The target was a glycosyltransferase subfamily 4-like N-terminal domain-containing protein from Actinomycetes.

Target sequence: MRIAYVCTDPGIPVLGRKGASVHAQAVLTEFVRAGHEVHLLTPRPDGDAFPGVRVHLLPSIGKGDAAVRERRAQASDAAVAEVLSTIAPDLVYERYALWGRTATRWAAEHGIRSVLEVNAPLVAEQQRFRELVHVDEAEAVAHSALSCADTVICVSEPVGAWARERGARPGAVLVEPNGVDPTRITLPLGPVAPVDSDTFTVGFLGTLKPWHGLDTLVSAMEPLIRADRSWRLLLVGDGPMAEDVQHRLAAAGLADRAELTGAVSPAEVTAYLHRMDIGCAPYPAGGNDYFSPLKVYEYLAAGVPVVASAVGQLPAALDQGRLGRLVPPGDAAALTEGLTDLRGNLDERIRLRRLGREAVLARHTWRALVQRVLAHGDHPRAA

Starting minibinder sequence: MDVEKEAIKLLQELKDESTEKDEILTWSKAKKEFLKRFPGLTDEQKAELKKVLIEFFENDEDYF

Backbone model:
């Protein structure tokens, strides 16, 4: 197929190194790998040449006050129509941008299939953290894009609810958390650690946020480390809880059995995962019940046995316990028991390494995600 | 001083700068730059700052 990938967001250097850049490139990679002719439409490619992708530069937005920049963004978006007419694509794939409505509208008008990828409720975020002058127009753009798209990919259930409220058709919405890159996250070369290993590491990968259950994890680790100093705690990430956790570990006399790495690059993640004997997702109950399963998929991809809270998407991510141990959320004693049981069962940890990797490769890679997305919109439109 | 308003303004500046440089804005960097620009915050103001920063990074694709 000839695919037009559209990203009109001037804040995203599509071919750069930022998180949104890596996400866009993961999708582009899967289109190229499948043998599609790929065209990228953006005002901001800002990166190295991407093999197999032809770049079409859209008008830049430039600097100015918010009202002027909003009009320029709408003009840059409007330029998409002529570029699409020149390309004559079989599929339009757009990353939702605040002012992005031309691609989905053009596709609907020409009987071309469209996919709209929604990663955030941009109108609300713009009003909260930026300046938004033309609010009613931004809401109209969101409604137009969401209602015109044949498939609306939403990164989470809350984003899916937001999209449905703003005109996405009920059958068009597909909730798909980000995929894993199995070429970056690989199995370790060494054997699964024996029960009596000199070092046995419980890891957490991710942002150290208040609602990630780090207090519960530290509470669970304290009696383990006091009884057997082979237990270690590895926290991979940065965030607001880092100082609090460090102070708590120091006050308990456990600091020499814990490591907090701070922010790590994507290239470093696999090495840290390979240091973990068990990966933990100790999320609490209550408040926001949605928790992205991406960290669990990363543990499974690296062959790390998982102990996770039975909350949100985590039971489904672990196939109701087939792929890892589920424990009650917020229960430090249950978490301690789950960690102890799993350490003591070498055969189970060997089995979970294999089953976890297999499950991710089958269903939770960028390739598997893109295939489901393209199959979801497999309802032909009149030519 | 409106701590929320000044925090949001600084976060915009830091985020735009990080994007221009193709770099990731981390929690630690954002907090450090804010405290540098606004020394002498009360404990209540620091709590307000922490709340704004948590909200800002909640959906940030860059933050790992």
């Amino acid at each position: 197929m000839r695919i037009a990938y559209v990203c009109t967001d001037p804040g995203i250097p599509v071919l750069g190194r930022k998180g949104a850049s890596v996400h866009a490139q993961a999708v582009l990679t899967e289109f190229v790998r499948a043998g599609h002719e790929v065209h990228l439409l953006t005002p901001r490619p800002d990166g190295d040449a991407f093999p197999g992708v032809r770049v079409h530069l859209l008008p830049s937005i430039g600097k100015g006050d918010a009202a002027v920049r909003e009009r320029r963004a709408q003009a840059s978006d409007a330029a998409v129509a002529e570029v699409l007419s020149t390309i004559a694509p079989d599929l339009v794939y757009e990353r939702y941008a605040l002012w992005g409505r031309t691609a989905t509208r053009w596709a609907a008008e020409h009987g071309i299939r469209s996919v709209l990828e929604v990663n955030a409720p941009l109108v609300a975020e713009q009003q909260r953290f930026r300046e938004l002058v033309h609010v009613d127009e931004a809401e109209a753009v969101a409604h137009s894009a969401l209602s015109c798209a044949d498939t609306v990919i939403c990164v989470s259930e809350p984003v899916g609810a937001w999209a449905r409220e703003r005109g996405a058709r009920p059958g068009a919405v597909l909730v798909e958390p980000n995929g894993v890159d199995p070429t970056r996250i690989t199995l370790p070369l060494g054997p699964v650690a024996p029960v009596d290993s000199d070092t046995f590491t419980v890891g957490f990968l991710g942002t150290l946020k208040p609602w990630h259950g780090l207090d519960t994890l530290v509470s669970a680790m304290e009696p383990l480390i006091r009884a057997d100093r082979s237990w270690r705690l590895l926290l991979v990430g940065d965030g607001p809880m880092a100082e609090d956790v460090q102070h708590r570990l120091a006050a308990a006399g456990l600091a020499d059995r814990a490591e907090l790495t701070g922010a790590v690059s994507p290239a470093e993640v696999t090495a840290y995962l390979h240091r973990m004997d068990i990966g933990c997702a100790p999320y609490p109950a209550g408040g926001n019940d949605y928790f992205s399963p991406l960290k669990v998929y990363e543990y499974l991809a690296a062959g790390v046995p998982v102990v996770a809270s039975a909350v949100g998407q985590l039971p489904a991510a672990l196939d109701q316990g087939r792929l890892g141990r589920l424990v009650p959320p917020g229960d430090a004693a249950a978490l301690t028991e789950g960690l102890t049981d799993l350490r003591g069962n070498l055969d189970e940890r060997i089995r979970l390494r294999r089953l976890g990797r297999e499950a991710v490769l089958a269903r939770h890679t960028w390739r598997a995600l893109v295939q489901r997305v393209l199959a979801h919109g497999d309802h032909p439109r009149a030519a | 001083m409106d701590v929320e308003k000044e925090a949001i303004k600084l976060l915009q500046e830091l985020k735009d700068e990080s994007t221009e440089k193709d770099e990731i804005l981390t929690w630690s960097k954002a907090k450090k730059e804010f405290l540098k620009r606004f020394p002498g915050l009360t404990d209540e103001q620091k709590a307000e700052l922490k709340k704004v920063l948590i909200e800002f990074f909640e959906n940030d694709e860059d933050y790992f």

All structures were computer models, and every effect on binding was predicted from those models rather than measured.

## Variant 1: D16G+E61M

D16G+E61M was a far poorer predicted binder than the starting design, which remained the reference. In binder helix 1, Gly16 gave up the aspartate's salt bridge to target Arg130. In the binder's C-terminal loop, Glu61 had rested against target Gly19 and Ala20, hydrogen-bonded to His23 and paired with Arg95. Methionine, being uncharged, could not reproduce that pairing and only grazed target Asn119 and Val155. Removing either acid could have caused the decline.

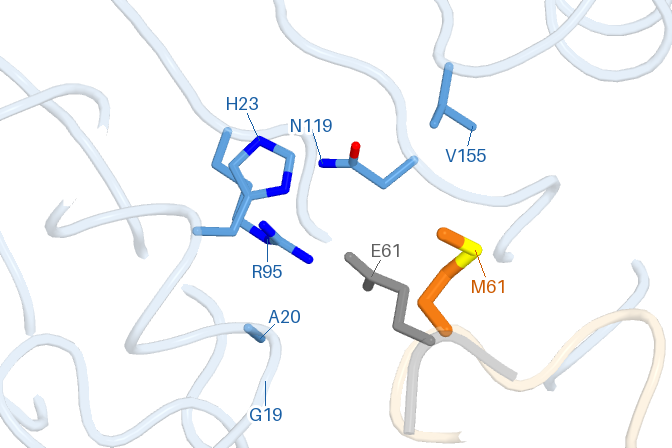
E61M near target Gly19, Ala20, His23 and Arg95, with the old side chain in gray, the new one in orange and target residues in blue. Each close-up shows one of several predicted models, with close polar atoms joined by dashes; the text goes by what most predictions agree on, which may be fewer bonds.

## Variant 2: S18D+K31N

S18D+K31N was predicted to be neutral and was not kept. Ser18 in binder helix 1 had hydrogen-bonded to target Lys18, and Lys31 in helix 2 had formed a salt bridge with target Glu243. Neither replacement found a steady partner, even though aspartate can pair with lysine. The original interactions therefore seemed to contribute little.

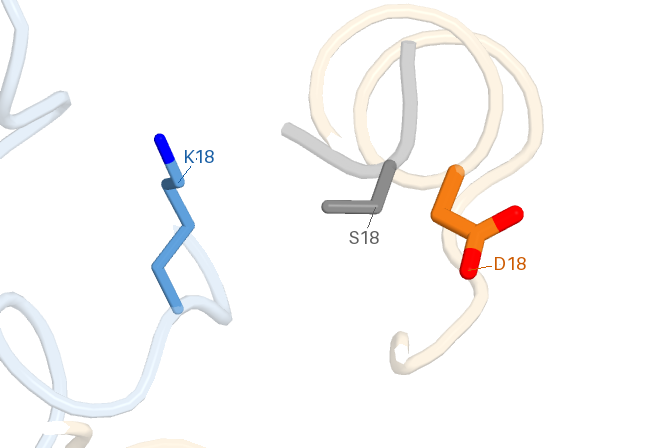
Binder mutation S18D beside target Lys18.

## Variant 3: T19F+F64I

Predicted binding was about the same with T19F+F64I, so the reference stood. Binder Thr19, in helix 1, had touched target Pro13 and Lys18 and made a backbone hydrogen bond to Arg44; phenylalanine simply leaned against that arginine. At the binder's C-terminus, Phe64 had made only glancing contacts, whereas Ile64 settled against target Leu205 and Gly206 and formed a backbone-to-backbone hydrogen bond with Val264. A gain at one site may have offset a loss at the other.

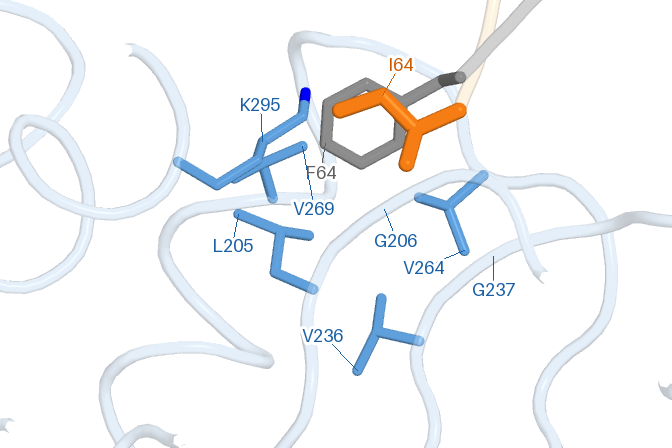
F64I among target Leu205, Gly206, Val264 and neighboring residues.

## Variant 4: E55W+Y63H

The pair E55W+Y63H was predicted to be deleterious and was dropped. In binder helix 3, Trp55 still lay against target Arg128 and Phe129 but lacked the glutamate's salt bridge to the arginine. Binder Tyr63, in the C-terminal loop, had contacted target Thr207, Asp238 and Gly239, hydrogen-bonding to the backbone of the latter two. The shorter histidine retained only Thr207. Both mutations removed polar interactions, and their effects could not be separated.

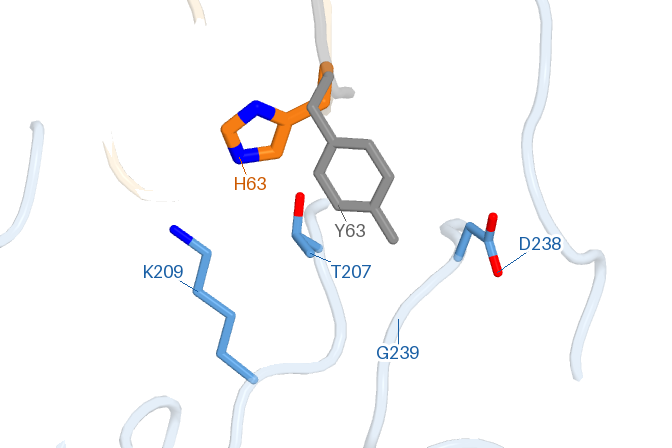
Y63H with target Thr207, Lys209, Asp238 and Gly239.

## Variant 5: T26Y+F64R

T26Y+F64R came out neutral in the prediction, leaving the starting design as the reference. Tyr26, in the loop before binder helix 2, touched target Ala263 just as threonine had, so the larger ring gained no new partner. Binder Arg64 brushed target Asn178, Leu294 and Lys295 and was as loosely engaged as the phenylalanine before it, which fit the lack of change.

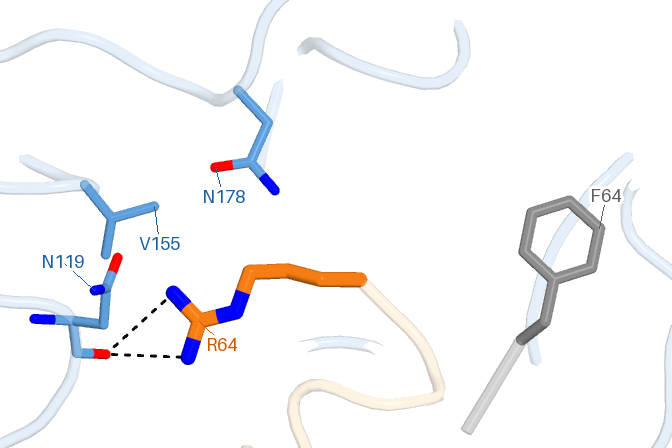
F64R near target Asn119, Val155 and Asn178, with the old binder laid onto the new pose.

## Variant 6: W27K+E61L

W27K+E61L was predicted to be strongly deleterious and was discarded. The variant could not be placed reliably on the target, so only the old contacts offered clues. Trp27 in binder helix 2 had covered target Asp238, Gly239 and Pro240, a surface that probably suits a flat ring better than a flexible, charged lysine. Leucine at binder position 61 removed the carboxylate that had engaged target His23 and Arg95. Both variants lacking Glu61 fared very poorly, suggesting that it mattered, although each carried another mutation.

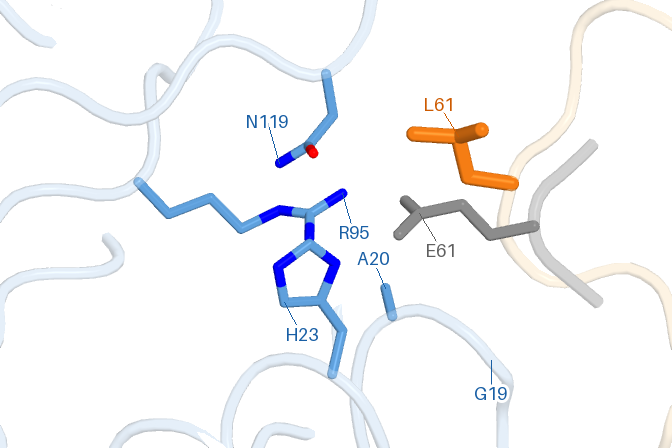
E61L near target Gly19, Ala20, His23 and Arg95, with the variant laid onto the earlier design's pose.

## Variant 7: E4H+I54L

E4H+I54L gave a poorer predicted binder, and the reference was unchanged. His4 in binder helix 1 lost the glutamate's salt bridge to target Arg128, and binder Glu55 also stopped nestling against that arginine. In helix 3, Ile54 had fitted against target Pro210, Trp211 and Pro240. Leucine, similarly hydrophobic but branched farther from the backbone, no longer met Pro210. The lost charge, the altered shape or both may have been responsible.

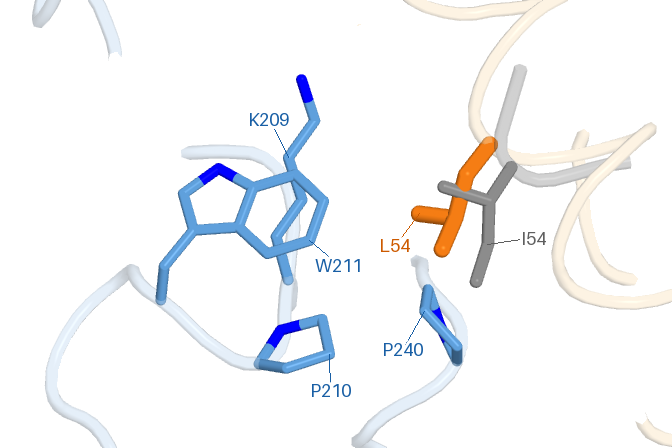
I54L with target Lys209, Pro210, Trp211 and Pro240.

## Variant 8: E4D+W27F

E4D+W27F was predicted to be beneficial and became the reference. Unlike histidine, aspartate at binder position 4 preserved the salt bridge to target Arg128. Binder Phe27 kept the backbone hydrogen bond to target Asp238 and still covered Gly239 and Pro240, though its smaller ring no longer pressed against Asp238.

Elsewhere, binder Asn59 gained contact with target Ala120, while binder Ser18, Thr19 and Asp22 lost interactions. Both mutations conserved the chemistry of their sites, but the contacts did not clearly explain the improvement.

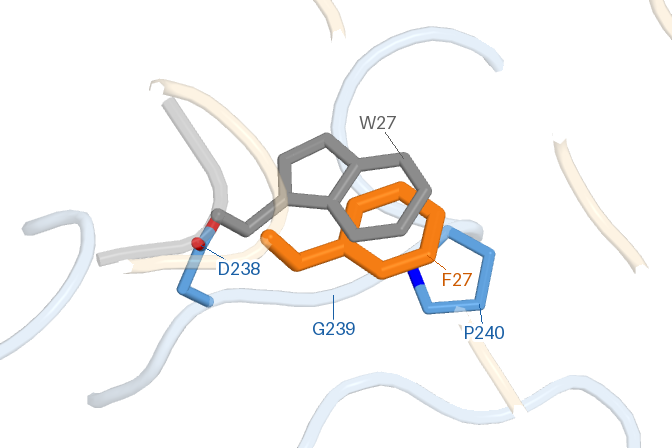
W27F beside target Asp238, Gly239 and Pro240.

## Variant 9: K50E+F64V

Adding K50E+F64V produced a better predicted binder, and both mutations were carried forward. Glu50 in binder helix 3 stayed against target Pro240 but gave up the lysine's salt bridge to Asp244, which was apparently dispensable.

In the variant 8 reference, binder Phe64 had come to lie against target Leu205, Pro266 and Val269, with its backbone hydrogen-bonded to that of Val264. Valine touched target Gly206 instead, kept the Val264 bond and added a backbone-to-backbone bond with Asp238. A compact side chain may have let the terminal backbone sit closer, although neither mutation was tested alone.

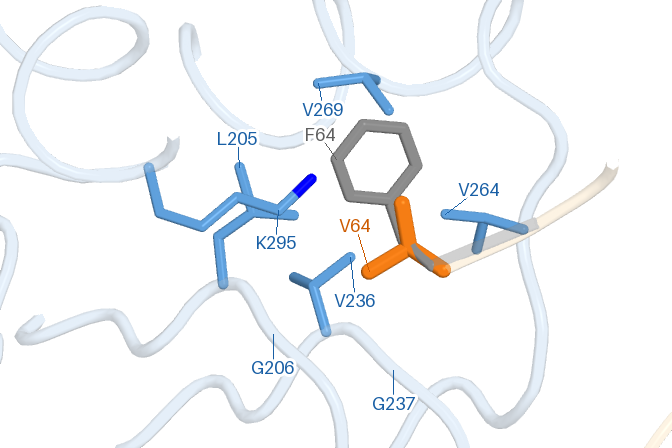
F64V among target Leu205, Gly206, Val264 and Val269.

## Variant 10: L11F+F27Y

Relative to variant 9, L11F+F27Y was predicted to be deleterious, and it was not retained. Position 11 in binder helix 1 had no lasting target contact with either side chain, and binder Tyr27 made the same contacts as phenylalanine. These sites thus offered no direct explanation. Farther away, binder Val64 lost its backbone bond to target Asp238, and binder Lys15 approached the like-charged target Lys18. Against that, binder Gln12 gained a hydrogen bond to target Arg130, and binder Asp62 a salt bridge to target Lys18.

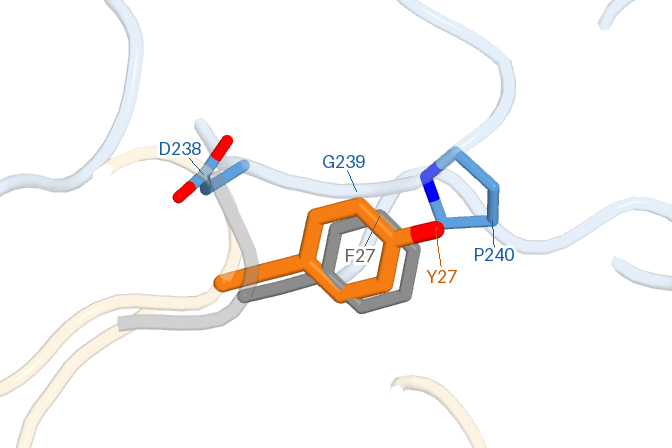
F27Y with target Asp238, Gly239 and Pro240.

## Variant 11: T19D+N59H

With T19D+N59H, the design was a better predicted binder and replaced the reference. Binder Thr19 had by then only skimmed target Lys18, whereas Asp19 formed a salt bridge with it. In the binder's C-terminal loop, His59 kept the asparagine's hydrogen bond to target Glu125 and its contact with Ala120, and also reached Pro121. Histidine can hydrogen-bond while offering a flat face to small nonpolar residues. Either the new charge pair or the broader contact could account for the gain.

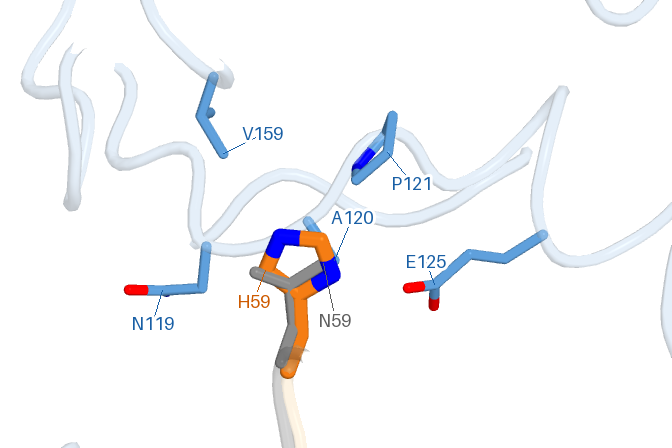
N59H near target Ala120, Pro121 and Glu125.

## Variant 12: E13I+S28T

The prediction for E13I+S28T was neutral, so variant 11 stayed the reference. Position 13 in binder helix 1 did not steadily engage the target before or after. In helix 2, Thr28 hydrogen-bonded to target Asp238 through both backbone and side chain, as serine had. The hydroxyl was conserved, and the added methyl group appeared to be tolerated.

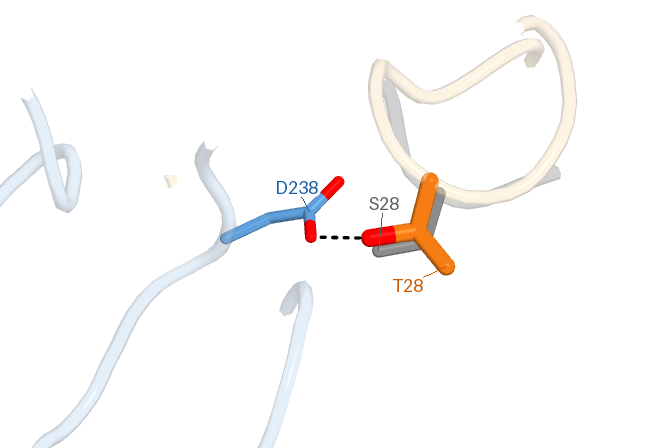
S28T beside target Asp238.

## Variant 13: T26F+F56W

T26F+F56W made a far poorer predicted binder and was set aside. Binder Thr26 had touched target Ala263, and Phe56 in helix 3 had lain against target Phe129. No dependable arrangement of the new complex emerged, so the new contacts were unknown. Because position 26 had accepted tyrosine in variant 5, crowding by the bulkier Trp56 was a plausible cause, but that comparison involved a different background and partner mutation.

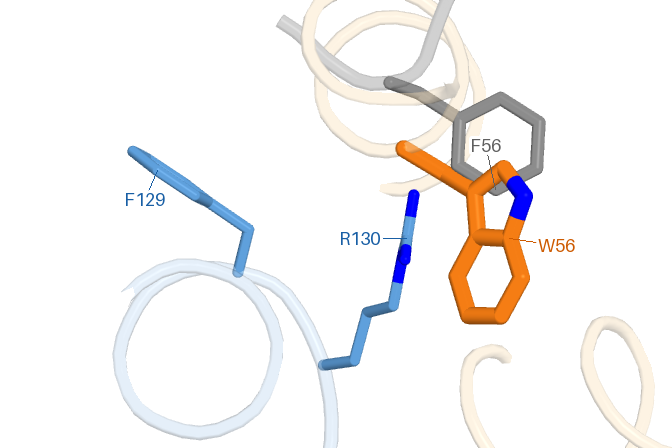
F56W with target Phe129 and Arg130.

## Variant 14: I54R+F56Y

I54R+F56Y was predicted to be deleterious and was not adopted. Binder Arg54 kept contact with target Trp211 but lost Pro240, and it brought a charge to a largely nonpolar patch. Binder Tyr56 still met target Phe129, while neighboring Glu55 no longer lay closely against target Arg128. A poorer fit at position 54 would agree with variant 7, though the tyrosine hydroxyl could also have contributed.

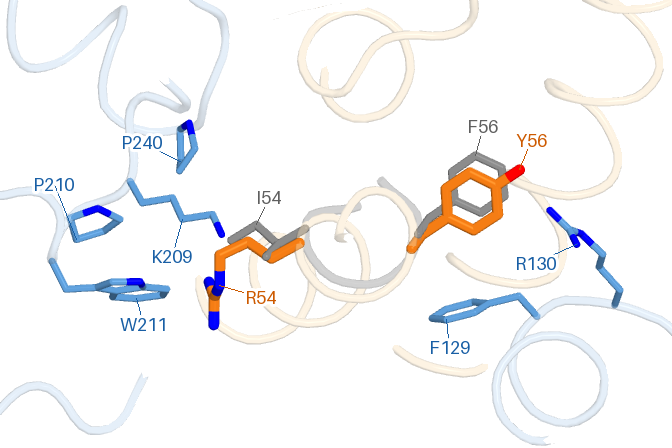
I54R+F56Y with target Phe129, Arg130, Pro210, Trp211 and Pro240.

## Final design

Variant 11 was the best overall, carrying E4D+T19D+W27F+K50E+N59H+F64V. It was a far better predicted binder than the starting design, and its interface was modelled with confidence.

Final sequence: MDVDKEAIKLLQELKDESDEKDEILTFSKAKKEFLKRFPGLTDEQKAELEKVLIEFFEHDEDYV

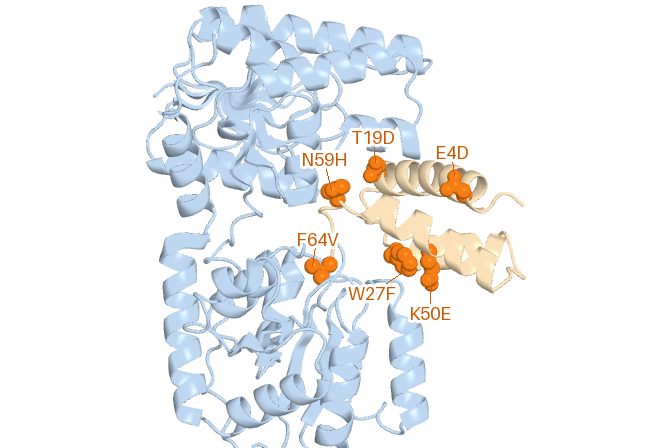
The whole final complex, with the target in pale blue, the binder in pale orange and side chains that differ from the start as orange spheres.

## What the predictions favored

Because mutations came in pairs, preferences at single positions remained inferences. The predictions favored acidic binder residues facing the target's basic ones: Asp4 and Glu55 at Arg128, Asp19 at Lys18, and Glu61 at Arg95, with His23 alongside. Nonpolar contact came from binder Phe27 on target Gly239 and Pro240, binder Ile54 on target Trp211 and Pro240, and binder Phe56 and the unvaried Ile8 on target Phe129.

Around target Asp238, the favored binder had a small hydroxyl side chain at position 28, tyrosine at 63 and a compact valine at 64 whose backbone paired with the target's. Histidine at binder position 59 suited the mixed surface of target Ala120, Pro121 and Glu125. Salt bridges from binder positions 31 and 50 appeared optional.

The predictions argued most strongly against designs that replaced binder Glu61 with a hydrophobic residue or combined Phe26 with Trp56. They also disfavored designs that removed the acid at binder position 4, 16 or 55, put lysine or tyrosine at 27, shortened Tyr63 to histidine, or exchanged Ile54 for leucine or arginine.